# Antibody Fv mutations at the strand surface of a DUF1292 protein

A phenylalanine on an N-terminal strand lies at the heart of this site on a DUF1292 domain-containing protein from Clostridiaceae. All structures here are predicted, and every change in binding comes from computational assessment of those structures rather than from measurement.

Target sequence: MSEKTMKFTDDAGNKVEYAILEQKLINKTEYVAMAPVNDKSAVEIFKIAFDKNWNETLIQVESENELNMVRQVSSIKF

Starting Fv: VH: EVQLVESGGGLVQPGRSLRLSCTASGFTFDQYRMSWVRQAPGKGLEWVAEIQALLFGYHTEYAESVKGRFTISRDDSKSIVYLQMNSLRTEDTALYYCTRDEAEFIMSSYSPYYWIDVWGKGTTVTVSS VL: DIQMTQSPSSVSASVGDRVTITCRASQSIRSNLNWYQQKPGKAPKLLIYAASDLQSGVPSRFSGSGSGTDFTLTISSLQPEDFASYFCQQDYTPPLTFGGGTKVEME

Modelled complex:
């Protein structure tokens, strides 16, 4: 049984890999808790969005109000 | 071992319907975008339809040539992708491949990269009078 | 829709030759370009993704380059198992589209 991960390329062109820890639907927006595969304590929250070409994108959640909303339904501390 | 096995192809008359199935095994099916790609005899490859993973709301997209006639769907509990093909035309004659699409996302919010990392063996659809 | 124009449509080559195949997109697709190999009677096989990234298990004689609209697949020293058809494919936006293919055949 393999862990589902997401592969990212950062602005410098480096490949980074995150483990998907949890996903939640809140007010019609999908939120995903992820952490680097080599540091599961470094949890980051993303939300799903679609760009103008209808391609899916992941937006990092940085607003403390939005983070607190996710914390109230999450089983993961962050 | 990752496998995709298509079935449901056959010989049908124009205007009729056919449903293709693709049974997946050996991977966490519900986390992958899945697609159908077809190849007419002696011709190149044509993307037909795709269906996203649950994470992206099962969003679907279709080639213009099949929009309104074909419907892609999935049943994650059975690890099956379907292609319902209605109002078939002779130009739909092809070998139909089921595909698993892998992704790499970009931190700067550009389009992700997608590629087909697993292909099935294909199932043949022949539409002829 | 994004048209993918692939050239040449065929090439005759000998084992050991350097083979170059080009693919041109009708608009910028950044680096969202994949290369596939297909042998007769077989399903395609991924070689290169994201324009230049080599798929696991693919020999290093295969390389990809380019961004924007112009892309190249290079086989640095052709081997007997490389006689096949090759297809580029953009994954930038639906509808996803393939190039017309390039048949690499023995001279």

Numbering is sequential along each chain and follows no antibody scheme. Heavy CDR-H3 covers that phenylalanine, target F8, and pairs with the backbone of target K7 and T9. CDR-H2 meets a largely hydrophobic patch around target M6, V32 and I48, while the light chain reaches target K15 and N55. Each variant is built on and compared with the template, the best design so far, which is initially the starting Fv.

## Heavy M107->Y/light P94->Q

Predicted affinity is essentially unchanged by heavy M107->Y/light P94->Q. In CDR-H3, tyrosine keeps methionine's packing on target F8 and D10, reaches F46 and Q60, and hydrogen-bonds to Y18 and E44. The backbone bond to target T9 is lost, possibly offsetting these gains. In CDR-L3, glutamine grazes target N55 as proline does.

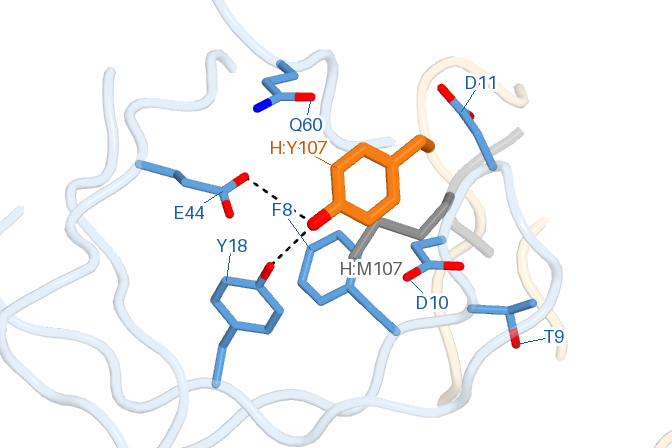
Heavy M107->Y, with the old side chain gray, the new one orange, and target residues including F8, Y18 and E44 blue. Here and below, any dashes link polar atoms that lie close in one sampled model; the text follows the consensus of the predictions, so the two can differ.

## Heavy S109->N

Heavy S109->N leaves predicted affinity about level. The CDR-H3 serine only brushes target T57 and L58, whereas the longer asparagine rests against I59. Elsewhere, heavy Y114 loses its hydrogen bond to target E56, so the changes may cancel.

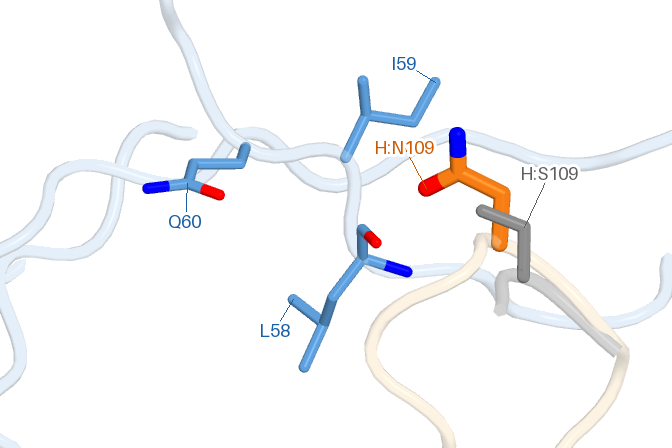
Heavy S109->N beside target L58, I59 and Q60.

## Light D53->Q

With light D53->Q, predicted affinity holds steady. Neutralizing this CDR-L2 residue removes its salt bridge to target K15 and leaves it without a stable contact, while heavy S111 gains a hydrogen bond to target D51. The bridge appears dispensable, as exposed ion pairs often are.

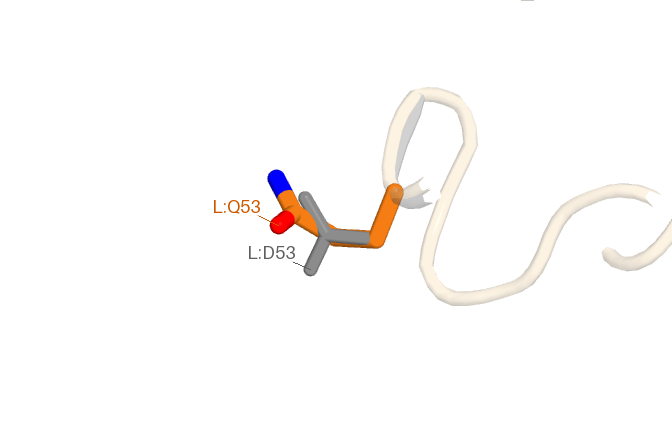
Light D53->Q, with the old binder superimposed on the new pose and no target residue near enough to draw.

## Heavy L55->F/light D53->N

The pair heavy L55->F/light D53->N makes little difference to predicted affinity. In CDR-H2, phenylalanine retains leucine's contacts with target M6, Q23, V32 and I48, adds I20 and L58, and forms a backbone hydrogen bond to Q23. Light N53 gives up the salt bridge to target K15. The fuller packing brings no net benefit in this combination.

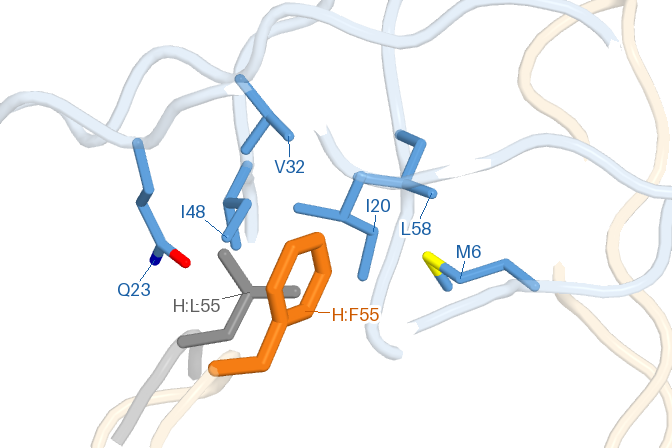
Heavy L55->F among target M6, I20, Q23, V32, I48 and L58.

## Heavy S109->H

Predicted affinity stays much the same with heavy S109->H. Like asparagine, histidine reaches target I59, and heavy S111 picks up a hydrogen bond to target D51. Both replacements of this serine suggest that touching target I59 is worth little.

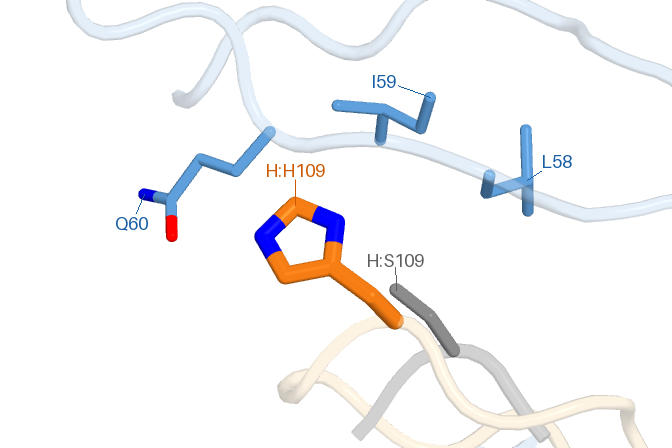
Heavy S109->H next to target L58, I59 and Q60.

## Heavy Y110->L/heavy S111->A

Heavy Y110->L/heavy S111->A has no appreciable effect on predicted affinity. Leucine, like tyrosine, only skims target T57. Alanine settles against target N55, which serine scarcely reaches. In this template, these CDR-H3 side chains seem peripheral.

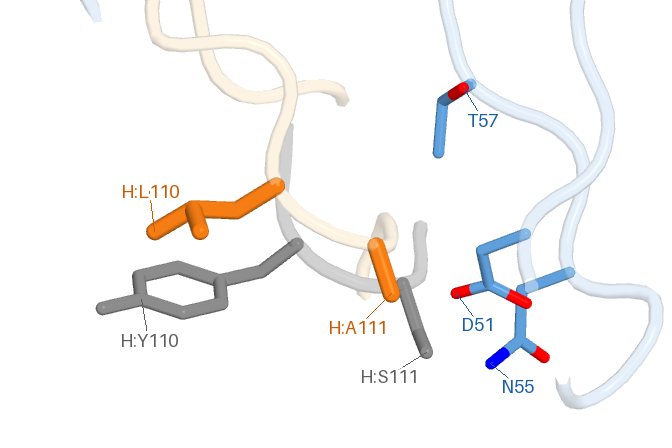
Heavy Y110->L/heavy S111->A with target D51, N55 and T57.

## Heavy Y114->G

Predicted affinity decreases with heavy Y114->G. The CDR-H3 tyrosine lies against target E56 and hydrogen-bonds to it, and glycine has no side chain for either role. The variant yields no reliable pose, so lost contacts or a looser loop remain conjectures. The starting Fv is still the template.

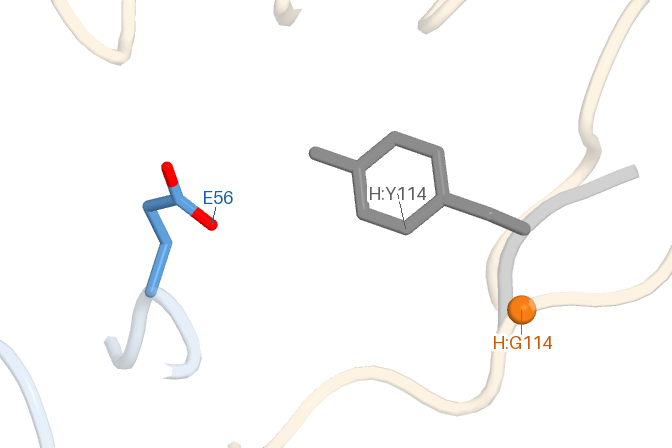
Heavy Y114->G with target E56.

## Heavy M107->F

Heavy M107->F keeps predicted affinity near that of the template. The ring retains target F8, D10 and Y18 and adds packing on T9, V16 and F46, but the backbone bond to T9 disappears. As with tyrosine, broader coverage may come at the expense of strand pairing.

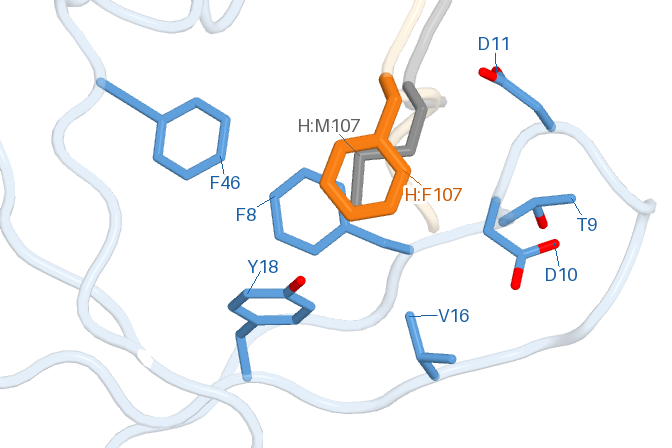
Heavy M107->F with target residues including F8, V16, Y18 and F46.

## Heavy F105->G/light T93->P

No clear shift in predicted affinity follows heavy F105->G/light T93->P. In CDR-H3, glycine loses the ring's contacts with target M6, F8 and L58 but preserves the backbone bonds to K7 and T9. Heavy Y110 now covers target M6 and F8, plausibly standing in for the missing ring. The CDR-L3 proline drops threonine's marginal contacts with target N53 and N55.

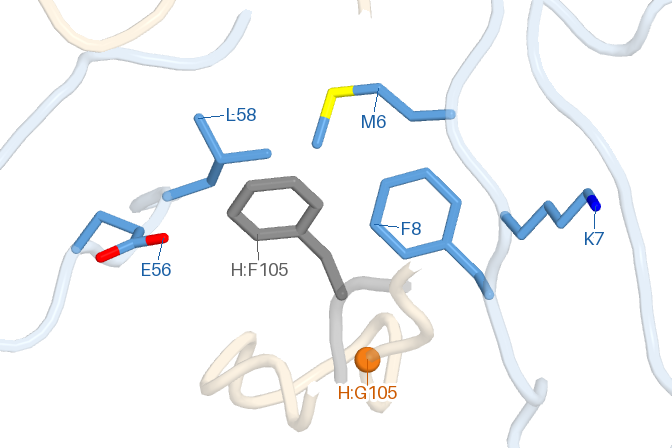
Heavy F105->G with target M6, K7, F8, E56 and L58.

## Heavy I106->A

Predicted affinity increases greatly with heavy I106->A, and this variant becomes the template. The CDR-H3 isoleucine only grazes target F8 and T9, and alanine grazes T9 alone. The new contacts arise nearby: heavy M107 reaches target V16, and heavy Y110 lies against target F8 and F46. Removing a bulky, β-branched side chain probably lets the loop seat its other residues better.

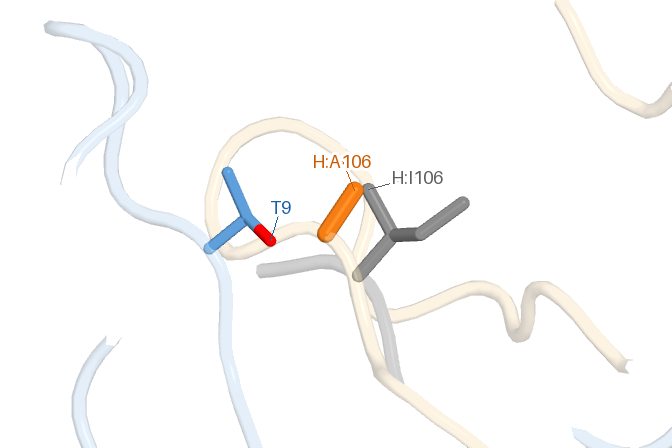
Heavy I106->A beside target T9.

## Heavy M107->L

On the new template, heavy M107->L decreases predicted affinity. Leucine keeps the backbone bond to target T9 and the packing on F8, T9, D10 and Y18, but misses V16. Heavy L55 gains contact with target M6. Methionine's longer, unbranched chain may follow this surface more closely, and it is retained.

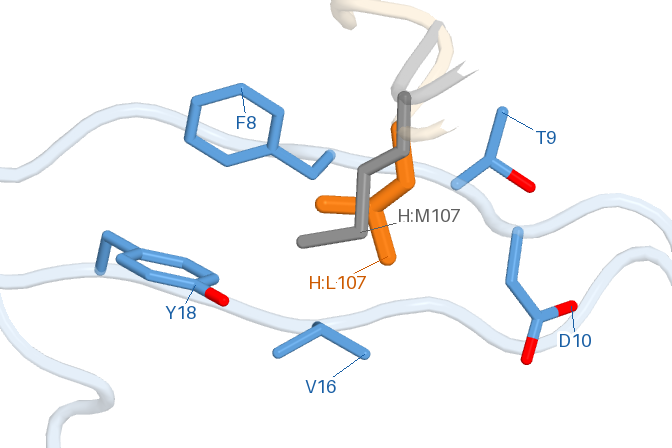
Heavy M107->L with target F8, T9, D10, V16 and Y18.

## Heavy M107->Q/heavy Y114->R

With heavy M107->Q/heavy Y114->R, predicted affinity decreases. Glutamine hydrogen-bonds to target Y18 but loses the backbone bond to T9 and keeps only D10 as a packing partner. Arginine hydrogen-bonds to target N55 and forms a salt bridge with E56, as heavy R33 now also does. Meanwhile, heavy D30 loses its bridge to target K4, and heavy Y110 leaves target F8. The added polar contacts apparently cannot replace what is lost, although neither mutation can be blamed alone.

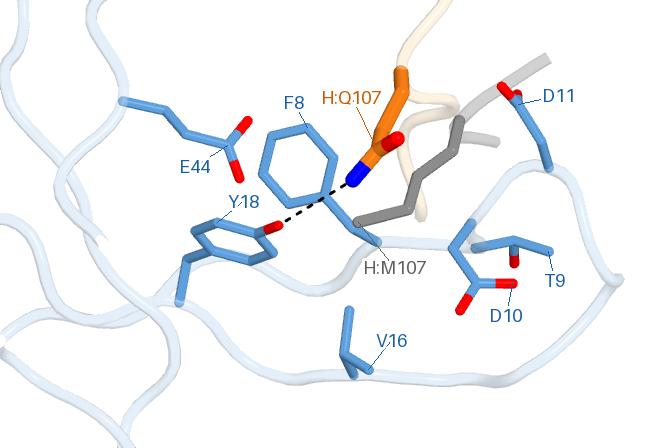
Heavy M107->Q with target residues including F8, D10, V16 and Y18.

## Heavy L55->F/light T93->S

Heavy L55->F/light T93->S is roughly neutral for predicted affinity. Phenylalanine adds target M6 and I20 to leucine's contacts and again bonds to Q23 through the backbone. Serine loses threonine's hydrogen bond to target N55, and heavy M107 slips off target V16, so gains and losses may balance.

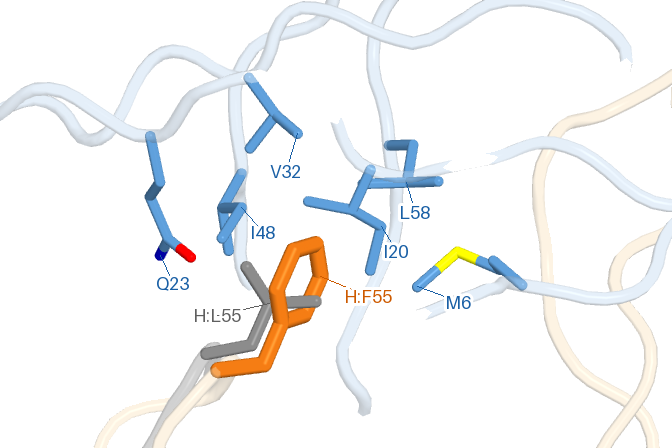
Heavy L55->F with target residues including M6, I20 and Q23.

## Heavy L55->F/light P94->Y

Predicted affinity increases with heavy L55->F/light P94->Y, and both mutations join the template. Phenylalanine spans target M6, I20, Q23, V32, I48 and L58, with its backbone bond to Q23. Tyrosine rests on target W54, whereas proline merely brushes N55, and heavy F56 gains target F50. The neutral results of the other heavy F55 pairings suggest that light Y94 contributes, but neither mutation is tested alone.

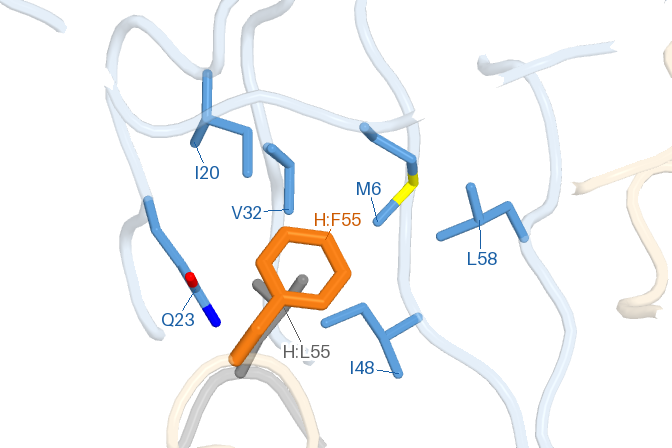
Heavy L55->F amid target M6, I20, Q23, V32, I48 and L58.

## Heavy H59->Y/heavy E104->A

Heavy H59->Y/heavy E104->A sharply decreases predicted affinity and is not kept. In CDR-H3, alanine touches target K7 but forfeits glutamate's hydrogen bond to T9 and salt bridge to K15. In CDR-H2, tyrosine meets target F50 in place of histidine's partner, W54. Light Y94 also loses target W54, and light T93 its bond to target N55. Losing the glutamate is a plausible cause, but it cannot be separated from the disruption around target W54.

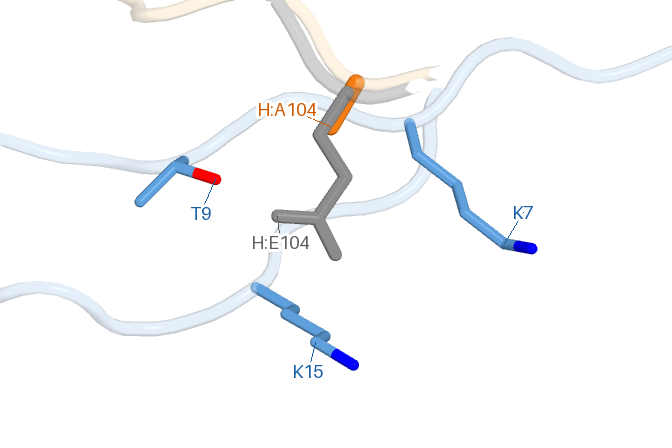
Heavy E104->A with target K7, T9 and K15.

## Heavy F105->Y/heavy Y110->G

With heavy F105->Y/heavy Y110->G, predicted affinity increases greatly, and both mutations are kept. Heavy Y105 preserves the backbone bonds to target K7 and T9 and the packing on F8 and L58, but leaves M6. Heavy G110 sheds tyrosine's packing on target F8, F46 and L58 and the bond to T57, while still pairing with the L58 backbone.

Neighbors take over: heavy F56 reaches target M6 and L58 while leaving F50, and heavy M107 reaches target F46. Heavy H59 loses target W54. Relief of aromatic crowding could explain the gain, though the share of each mutation is unknown.

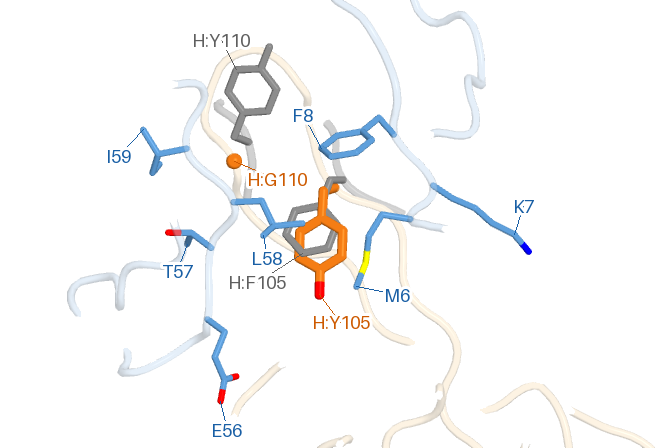
Heavy F105->Y/heavy Y110->G with target residues including M6, K7, F8 and L58.

## The final design and what the target favors

The best design combines heavy L55->F, F105->Y, I106->A and Y110->G with light P94->Y. Its predicted affinity is far above that of the starting Fv, and its interface is modelled with confidence.

Final Fv: VH: EVQLVESGGGLVQPGRSLRLSCTASGFTFDQYRMSWVRQAPGKGLEWVAEIQALFFGYHTEYAESVKGRFTISRDDSKSIVYLQMNSLRTEDTALYYCTRDEAEYAMSSGSPYYWIDVWGKGTTVTVSS VL: DIQMTQSPSSVSASVGDRVTITCRASQSIRSNLNWYQQKPGKAPKLLIYAASDLQSGVPSRFSGSGSGTDFTLTISSLQPEDFASYFCQQDYTYPLTFGGGTKVEME

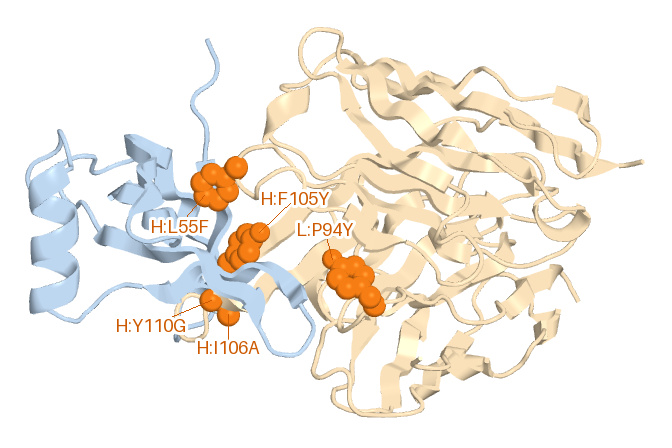
The final complex, with the target pale blue, the binder pale orange and side chains that differ from the start as orange spheres.

The predictions favor a CDR-H3 that pairs with the target's backbone, through heavy 105 and 107 at target K7 and T9 and through heavy 110 at target L58. Around target F8, they favor tyrosine at heavy 105 together with glycine at heavy 110, a small alanine at heavy 106, and a flexible, hydrophobic methionine at heavy 107. In CDR-H2, phenylalanines at heavy 55 and 56 cover the patch around target M6, I48 and L58.

Polar contacts surround this core. Acidic heavy D30, E102 and E104 meet target K4, K7 and K15, respectively, heavy Q52 and H59 hydrogen-bond to target E56, and light Y92 engages target K52, N53 and N55. Light Y94 and heavy Y114 are retained, although neither is among the final design's main contacts.

The predictions argue against leucine at heavy 107, glycine at heavy 114, and the heavy-chain pairs M107->Q/Y114->R and H59->Y/E104->A. Extra contacts from larger side chains often leave predicted affinity unchanged, whereas both large increases involve trimming a CDR-H3 side chain while preserving backbone pairing.